# Minibinder design review: pseudouridine synthase

The target was a pseudouridine synthase from Pseudomonadota.

Target sequence: MEATEKVQKLLARAGLGSRREMESIISEGRVSVNGAIIDLGARATEKDKVRVDGKIISIPKQDAMVRRVVAYNKPEGEVCTRKDPEGRKTVFDVLPNPGKGRWIAIGRLDLNTAGLLLFTNDGELANRLMHPSYELEREYAVRVNGEVTEDTLKSLRSGVALEDGMAHFDKIRHSGGEGFNQWYHVTLKEGRNREVRRLWEAVGCQVSRLIRVRYGMVTLERGLRRGAWLELEPKAVAEIEKNVGLSPSARSFKRTTDSTKQRKKQFKYKSKKPSTRRTRR

Starting binder sequence: MLKLKFTSKEELKEFIKNNEEFKELFKDYDDEYIKELVEDFFEFYEEYKEEGKLSDKNIKEFLDDFAIFNMYPVGLMYEVMKDSFVPEE

Backbone model:
């Protein structure tokens, strides 16, 4: 048995405007519920077919969890498990309180791999972001030791045999270095175990530093310190949802937090020591 | 062989804070970020020092390596810091 709500509330939750604006639209006869034009005071649920000007409106559930996404700059030496039998620091130790639910890591990074690791409180979003069918790009900055020949690069682009099948980089570009340490940016559309390292090893190269710098449309920014996290703004989450074909989640449609101000103070850092931290930058 | 003319992390931190090219890059960043940048710099410096690769031939390689690791453009650290090295006595 579902509680009904005034239709202007449903429409406001769907992001079409304020309750007062929606009341105006209803009074103009522009809203139907299950094929019937309604008046002010009409009630419906999110399961009813609500139209504005003939277009079906997707109504979020009244009690739907707000989808949250956190970007974490993982340092080397942290493990991607909730509890490490060896007592090493885990990526979950520093994240903000998830509220309802728990943080789900989107993929993993090895102990000695640094960089961008995403988390969400939403299992469906996490599953979509990891699912091979969406072919989301993962980009890495890789420091290799030794000389890399054109034949080496050709092999890495065309494919090499790994224990779990053929693999390749979708993109490789040289990004710096002329001596023993050479940097490349490489892109994969999948996330097999140690895949970047195994690809370079298969062609006789050693990886001395490995940093994930992008996952899908989310890029690691210079201002996000190692061991720090940043919660993505609702607009960025919506773009991620659209990219993987998800309907918008329920979220606050308010101007109480100015997005321009938020960008100027976008990095909130947690101390590794137990301390109270409260201010925006 | 070359050595860094700064004798401490604090000296390097002050150099970074007062350098005109770094001012624009760091205007929105706090002291903790700069501290971590300085710690990374000395980690890379010690790595190259232990390998015996602090020479006129290798200083650009070292500074480019550090820059790329911290997501700065190639050449930026070289242009700013190439004169921060002196011959080892």
């Amino acid at each position: 048995m579902e509680a009904t709500e005034k239709v202007q509330k449903l429409l406001a939750r769907a992001g079409l405007g304020s309750r007062r604006e929606m009341e105006s639209i209803i009074s103009e006869g522009r809203v139907s519920v299950n094929g019937a034009i309604i008046d002010l005071g009409a009630r419906a649920t999110e399961k009813d077919k609500v139209r504005v000007d003939g277009k079906i409106i997707s109504i979020p559930k009244q009690d739907a969890m707000v989808r949250r996404v956190v970007a974490y700059n993982k340092p080397e030496g942290e493990v991607c498990t909730r509890k490490d039998p060896e007592g090493r620091k885990t990526v979950f130790d520093v994240l903000p309180n998830p509220g309802k639910g728990r943080w789900i890591a989107i993929g993993r990074l090895d102990l000695n791999t640094a960089g961008l690791l995403l988390f969400t409180n939403d299992g469906e979003l996490a599953n979509r972001l990891m699912h091979p069918s969406y072919e989301l790009e993962r980009e890495y900055a890789v420091r290799v030791n030794g000389e890399v020949t054109e034949d080496t690069l050709k092999s890495l682009r065309s494919g090499v045999a790994l224990e779990d099948g053929m693999a390749h980089f979708d993109k490789i570009r040289h990004s710096g270095g002329e001596g023993f340490n050479q940097w490349y940016h490489v892109t994969l559309k999948e996330g097999r175990n140690r895949e970047v390292r195994r690809l370079w090893e298969a062609v006789g190269c050693q990886v001395s530093r490995l940093i994930r710098v992008r996952y899908g449309m989310v890029t690691l920014e210079r201002g996000l310190r190692r061991g720090a996290w940043l919660e993505l703004e609702p607009k960025a989450v919506a773009e991620i949802e659209k990219n993987v074909g998800l309907s918008p989640s329920a979220r606050s449609f308010k101007r109480t937090t100015d997005s321009t101000k938020q960008r100027k103070k976008q990095f909130k850092y947690k101390s590794k020591k137990p301390s109270t931290r409260r201010t925006r930058r | 062989m070359l050595k860094l003319k700064f004798t401490s992390k604090e000296e390097l931190k002050e150099f970074i804070k007062n350098n005109e090219e770094f001012k624009e890059l760091f205007k929105d960043y706090d002291d903790e970020y700069i501290k971590e940048l300085v710690e990374d710099f000395f980690e890379f410096y010690e790595e190259y020092k232990e390998e015996g690769k602090l020479s006129d031939k290798n200083i650009k390689e070292f500074l480019d390596d550090f820059a790329i690791f911290n997501m700065y453009p190639v050449g930026l650290m070289y242009e700013v810091m190439k004169d921060s090295f002196v011959p080892e006595e």

All structures and outcomes described here are computed predictions, and none has been tested experimentally.

## I to Y at position 68

In the predictions, swapping I to Y at position 68 seemed to diminish affinity relative to the starting design. The binder's I68, on helix 4, had rested against target G176 and W183. With tyrosine, the complex could not be modelled reliably, so the new contacts were unknown. A long aromatic side chain may have been too bulky for a place so close to the target's strands. The starting design was kept.

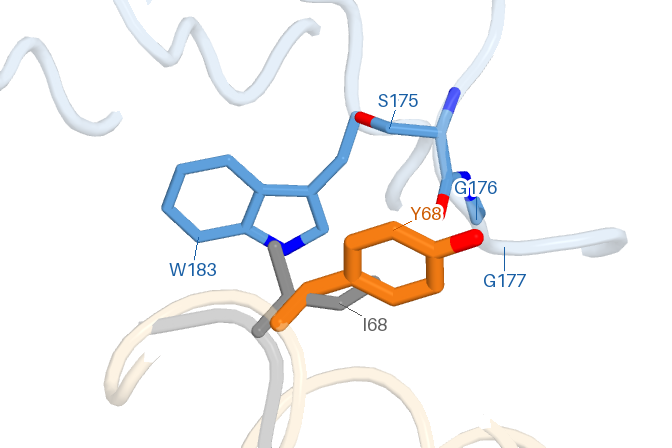
I to Y at binder position 68, overlaid on the earlier pose, with the old side chain gray, the new one orange, and target S175, G176, G177 and W183 blue. Each close-up shows one of several predicted models, with close polar atoms joined by dashes; a bond that most other predictions lack is treated as absent in the text.

## E to W at position 32 and F to Q at position 44

Together, E to W at position 32 and F to Q at position 44 were predicted to be affinity-reducing. Both sat on binder helix 3, where E32 had no stable target partner and F44 lay against target R209. This candidate also gave no trustworthy binding arrangement. Glutamine may have removed useful nonpolar contact, or losing an acid may have weakened attraction to an arginine-rich surface, but the effects could not be separated. Neither swap was retained.

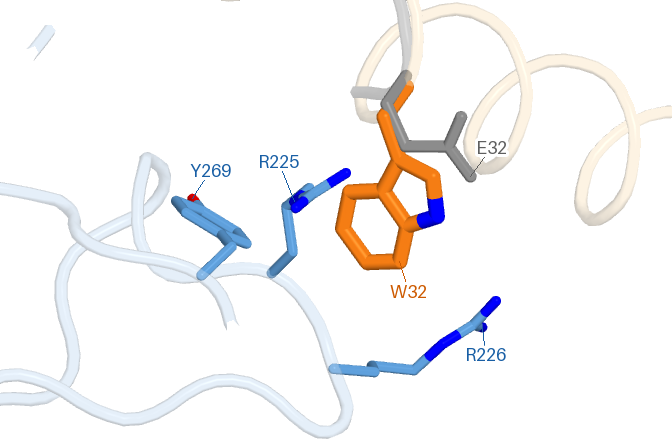
E to W at binder position 32, overlaid on the earlier pose, with target R225, R226 and Y269.

## E to D at position 36 and Y to I at position 72

Our calculations indicated that E to D at position 36 with Y to I at position 72 favored complex formation. On binder helix 3, E36 had only grazed target R226, whereas the shorter D36 hydrogen-bonded to target Y269. In the loop after helix 4, binder Y72 had leaned on target R222, which I72 hardly reached.

The binder also moved. Its L25, F26 and Y29 gathered against target R222, while its F44, E47 and Y48 lost contacts with target R209, R143 and N181, respectively. The benefit may have come from this repositioning, and neither swap could be credited alone. The candidate became the best design so far.

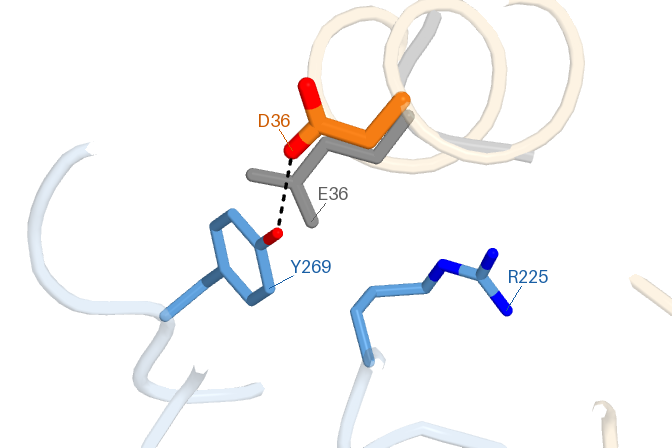
E to D at binder position 36, with the old binder overlaid on the new pose beside target R225 and Y269.

## Y to E at position 29 and F to M at position 69

Swapping Y to E at position 29 and F to M at position 69 seemed to enhance predicted affinity greatly. The binder's loop residue Y29 had contacted target R222 and G223, hydrogen-bonding to the glycine's backbone. E29 instead formed a salt bridge with target K265. On helix 4, binder M69 preserved the phenylalanine's packing against target W183, R209 and I211, but not its contact with target E76. Binder F44 returned to target R209, and binder F26 eased away from target R222.

Flexible methionine may have fitted the strand surface better than a rigid ring, and the added acid plausibly suited its basic surroundings. Their separate shares were unknown, and both swaps were carried forward.

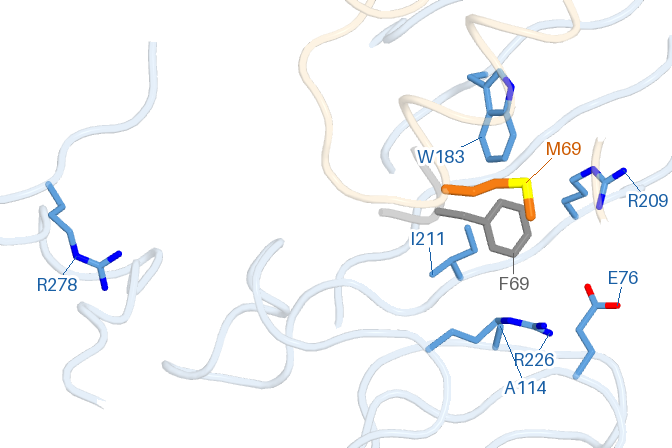
F to M at binder position 69, with surrounding target residues including E76, W183, R209 and I211.

## F to L at position 44

The computed verdict on F to L at position 44 was affinity-enhancing. The binder's phenylalanine had packed against target R209, which leucine only brushed, so the local contact did not explain the gain. The binder shifted, however, giving its D36 a salt bridge with target R225 and its Y48 a hydrogen bond to target R143. A smaller nonpolar side chain may have let helix 3 settle more favorably, despite bringing binder K53 near the similarly charged target R143. This candidate became the best design so far.

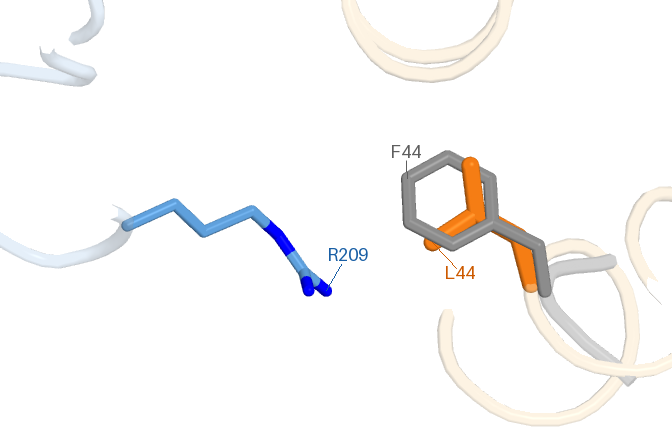
F to L at binder position 44, with the old binder overlaid on the new pose beside target R209.

## D to L at position 40

Our calculations indicated that D to L at position 40 strongly disfavored complex formation. From helix 3, binder D40 had formed salt bridges with target R225 and R226. Leucine, which cannot pair with a charge, made only glancing contact with the latter. The pose moved, separating binder Y33 from the backbone of target R222, and binder L37 and N70 from target R225. The aspartate therefore appeared to anchor a wider network around this target loop, and it was kept.

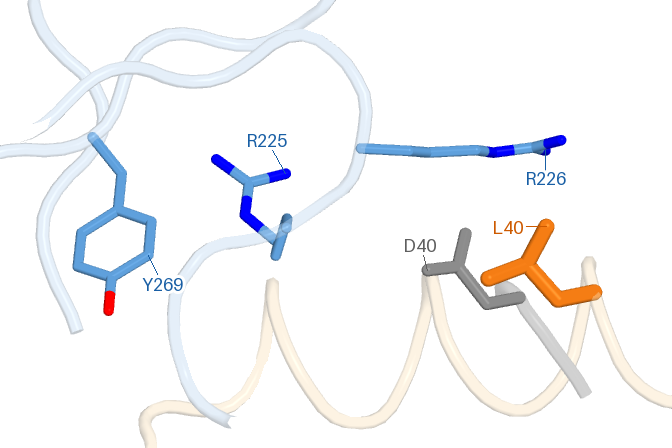
D to L at binder position 40, with target R225, R226 and Y269.

## F to D at position 26

Swapping F to D at position 26 seemed to diminish modelled affinity. On binder helix 2, F26 had scarcely met target R222, whereas D26 formed a salt bridge with it. As the binder moved, its L25 backbone also hydrogen-bonded to that arginine, and its D40 paired with target R280. In exchange, binder Y33 lost its hydrogen bond to the target R222 backbone, and binder D36 and L37 lost their hold on target R225. The new pairings apparently did not repay the disruption along helix 3, and the swap was dropped.

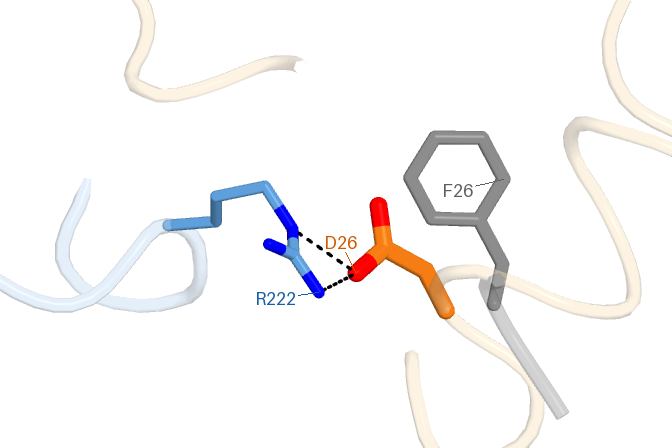
F to D at binder position 26, with target R222.

## E to S at position 47 and E to K at position 61

The combination of E to S at position 47 and E to K at position 61 was predicted to be sharply affinity-reducing. Binder E47, on helix 3, had paired with target R209. Binder E61, on helix 4, had paired with target R143 and hydrogen-bonded to target N181. No dependable pose emerged for the candidate. Serine removed a complementary charge and lysine reversed another, possibly causing repulsion, though either could have driven the loss. Both swaps were set aside.

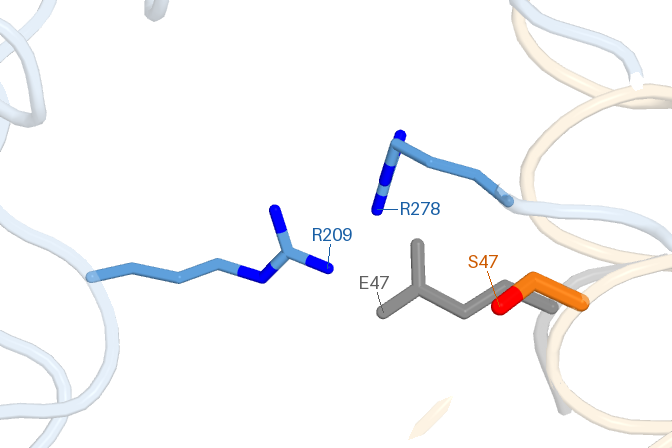
E to S at binder position 47, overlaid on the earlier pose, with target R209 and R278.

## L to I at position 37 and E to V at position 43

Our calculations indicated that L to I at position 37 with E to V at position 43 disfavored complex formation. On binder helix 3, L37 had lain against target R225 and E43 had formed a salt bridge with target R226. Neither replacement held a lasting contact, although binder Y33 gained packing against target R222. The lost interactions offered one explanation, and the lower helix preference of beta-branched residues offered another. The best design so far was unchanged.

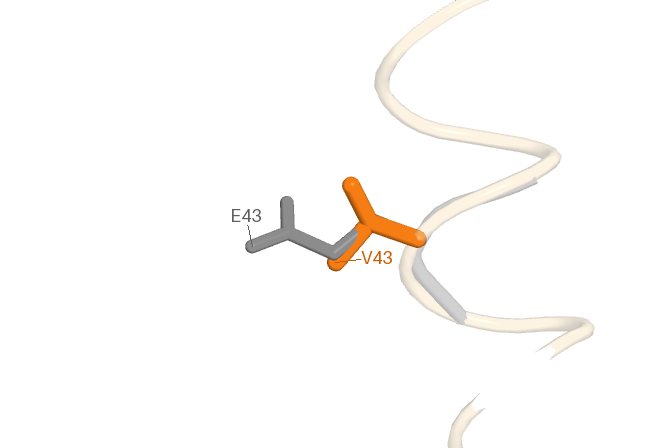
E to V at binder position 43, with the old binder overlaid on the new pose and no target residue near enough to show.

## E to I at position 43 and D to F at position 65

Swapping E to I at position 43 and D to F at position 65 seemed to diminish predicted affinity severely. Binder I43 gave up the salt bridge to target R226. On helix 4, binder D65 had nestled against target R143 and W183, pairing with the arginine and hydrogen-bonding to the tryptophan. F65 instead met target M130 and H131 in a different binding arrangement. Nonpolar side chains probably could not replace the polar interactions that had oriented the binder, although neither swap was tested alone. Both acids stayed.

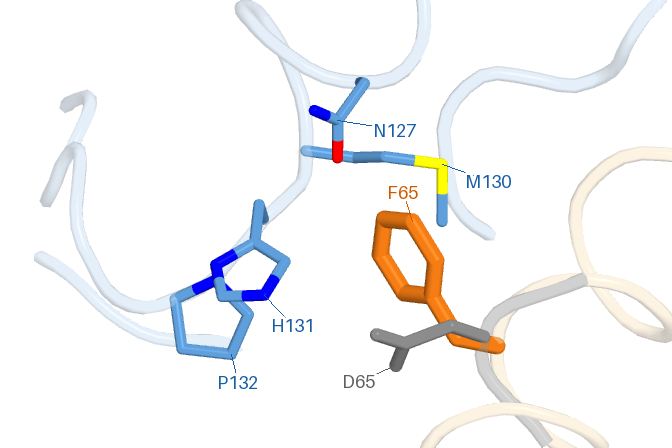
D to F at binder position 65, with the old binder overlaid on the new pose beside target N127, M130, H131 and P132.

## Y to T at position 48 and E to V at position 61

Together, Y to T at position 48 and E to V at position 61 were computed to be roughly affinity-neutral. Binder T48, on helix 3, lost the tyrosine's hydrogen bond to target R143. Binder V61 traded the glutamate's contacts with target R143 and N181 for packing against target G177 and E178. Binder K53 also left the vicinity of target R143, so reduced repulsion and new packing may have balanced the losses. An acid at position 61 thus looked dispensable in this setting. Neither swap was adopted.

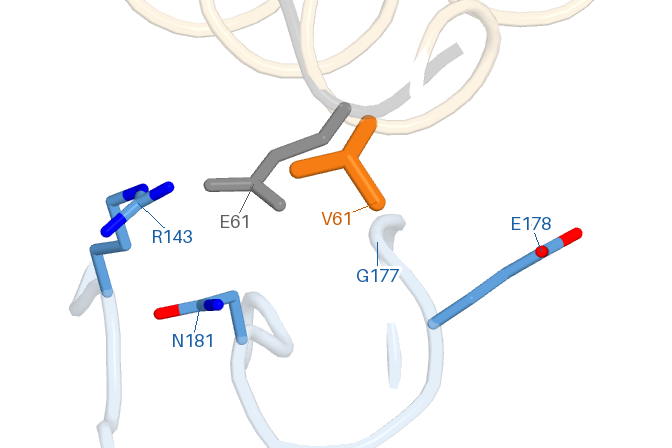
E to V at binder position 61, with target R143, G177, E178 and N181.

## E to W at position 50

Our calculations indicated that E to W at position 50 was about neutral toward complex formation. Neither side chain at this helix 3 position engaged the target consistently, so the large ring presumably had nothing to pack against. The swap was not carried forward.

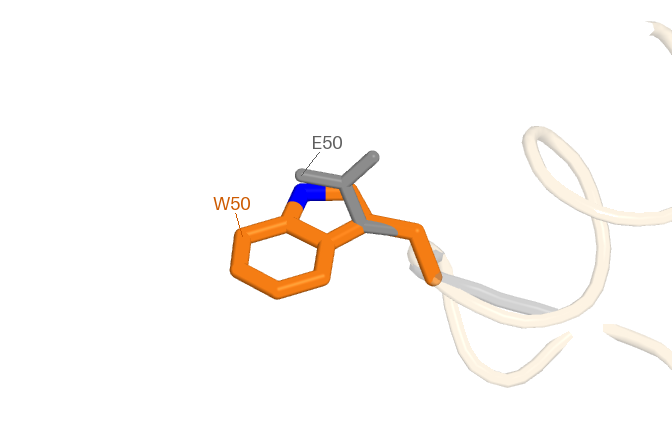
E to W at binder position 50, with the old binder overlaid on the new pose and no target residue near enough to show.

## E to I at position 46 and V to R at position 74

Swapping E to I at position 46 and V to R at position 74 seemed to diminish computed affinity. Binder position 46, on helix 3, had no steady partner before or after. On helix 5, binder V74 had skimmed target S175, whereas R74 hydrogen-bonded to that residue's backbone and lay against it and target G176. Binder K53 moved clear of target R143, but binder K60 and D64 lost their packing against target E178 and G177, respectively. The long arginine may have unsettled helix 4's fit, though its effect was not isolated. The candidate was dropped.

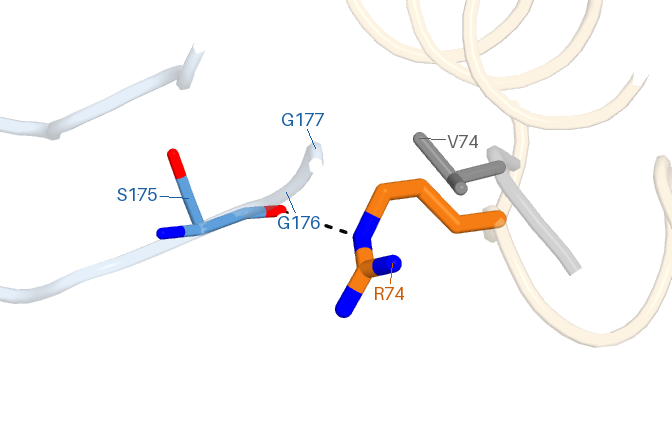
V to R at binder position 74, with target S175, G176 and G177.

## E to W at position 46

The prediction for E to W at position 46 was essentially affinity-neutral. Like the glutamate, binder W46 made no persistent target contact, and moving binder K53 away from target R143 brought no evident benefit. This tolerance suggested, without proving it, that position 74 had caused the preceding candidate's decline. The glutamate was retained.

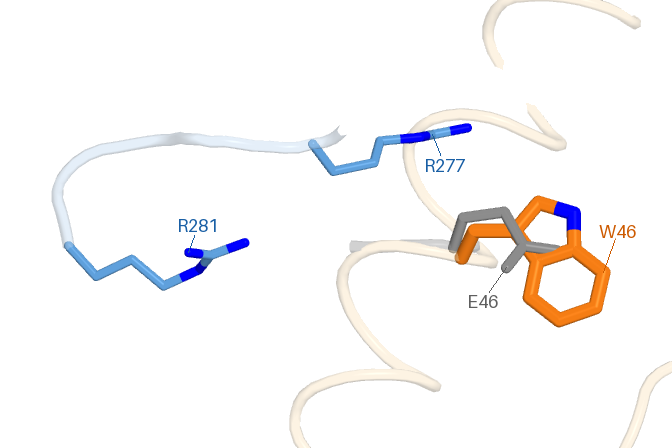
E to W at binder position 46, with target R277 and R281.

## The selected design

The best design overall was the candidate that introduced F to L at position 44. It also carried Y to E at position 29, E to D at position 36, F to M at position 69 and Y to I at position 72. Its interface was modelled confidently, and it was predicted to bind far better than the starting design.

Final binder sequence: MLKLKFTSKEELKEFIKNNEEFKELFKDEDDEYIKDLVEDFFELYEEYKEEGKLSDKNIKEFLDDFAIMNMIPVGLMYEVMKDSFVPEE

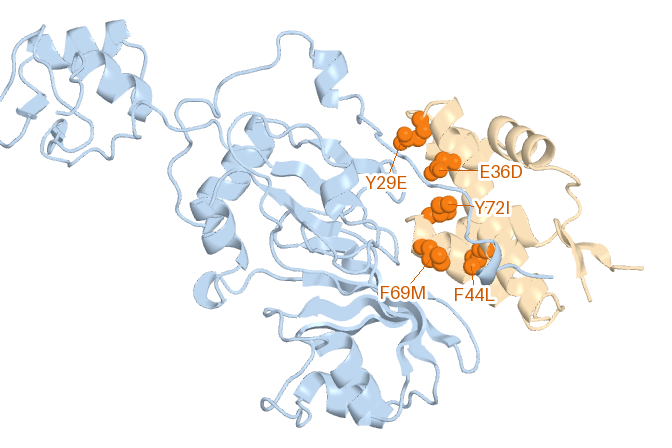
The whole final complex, with the target pale blue, the binder pale orange and the side chains that differ from the start as orange spheres.

## What the predictions favored

The predictions favored an acidic face on binder helix 3 opposite the target's arginines. Binder D40, bridging target R225 and R226, had the clearest support. Binder D36, E43 and E47 paired with target R225, R226 and R209, respectively, but were changed only alongside other residues. Binder L25, Y33, L37 and M71 supplied packing around the target loop from L220 to R225.

On helix 4, the preferred arrangement placed a short acid, binder D65, against target R143 and W183, with aliphatic I68 and flexible M69 from the binder covering that same tryptophan. Leucine was preferred to phenylalanine at binder position 44. Binder E29 and I72 arrived in favorable pairs but held no steady contacts in the final model, and tryptophan at binder position 46 or 50 added nothing.

The predictions argued against replacing the central acids with nonpolar residues, or putting tyrosine at binder position 68 or aspartate at 26. Less certainly, they disfavored positive charge at binder positions 61 and 74. A new salt bridge or hydrogen bond was no guarantee of improvement when contacts along helices 3 and 4 were lost in exchange.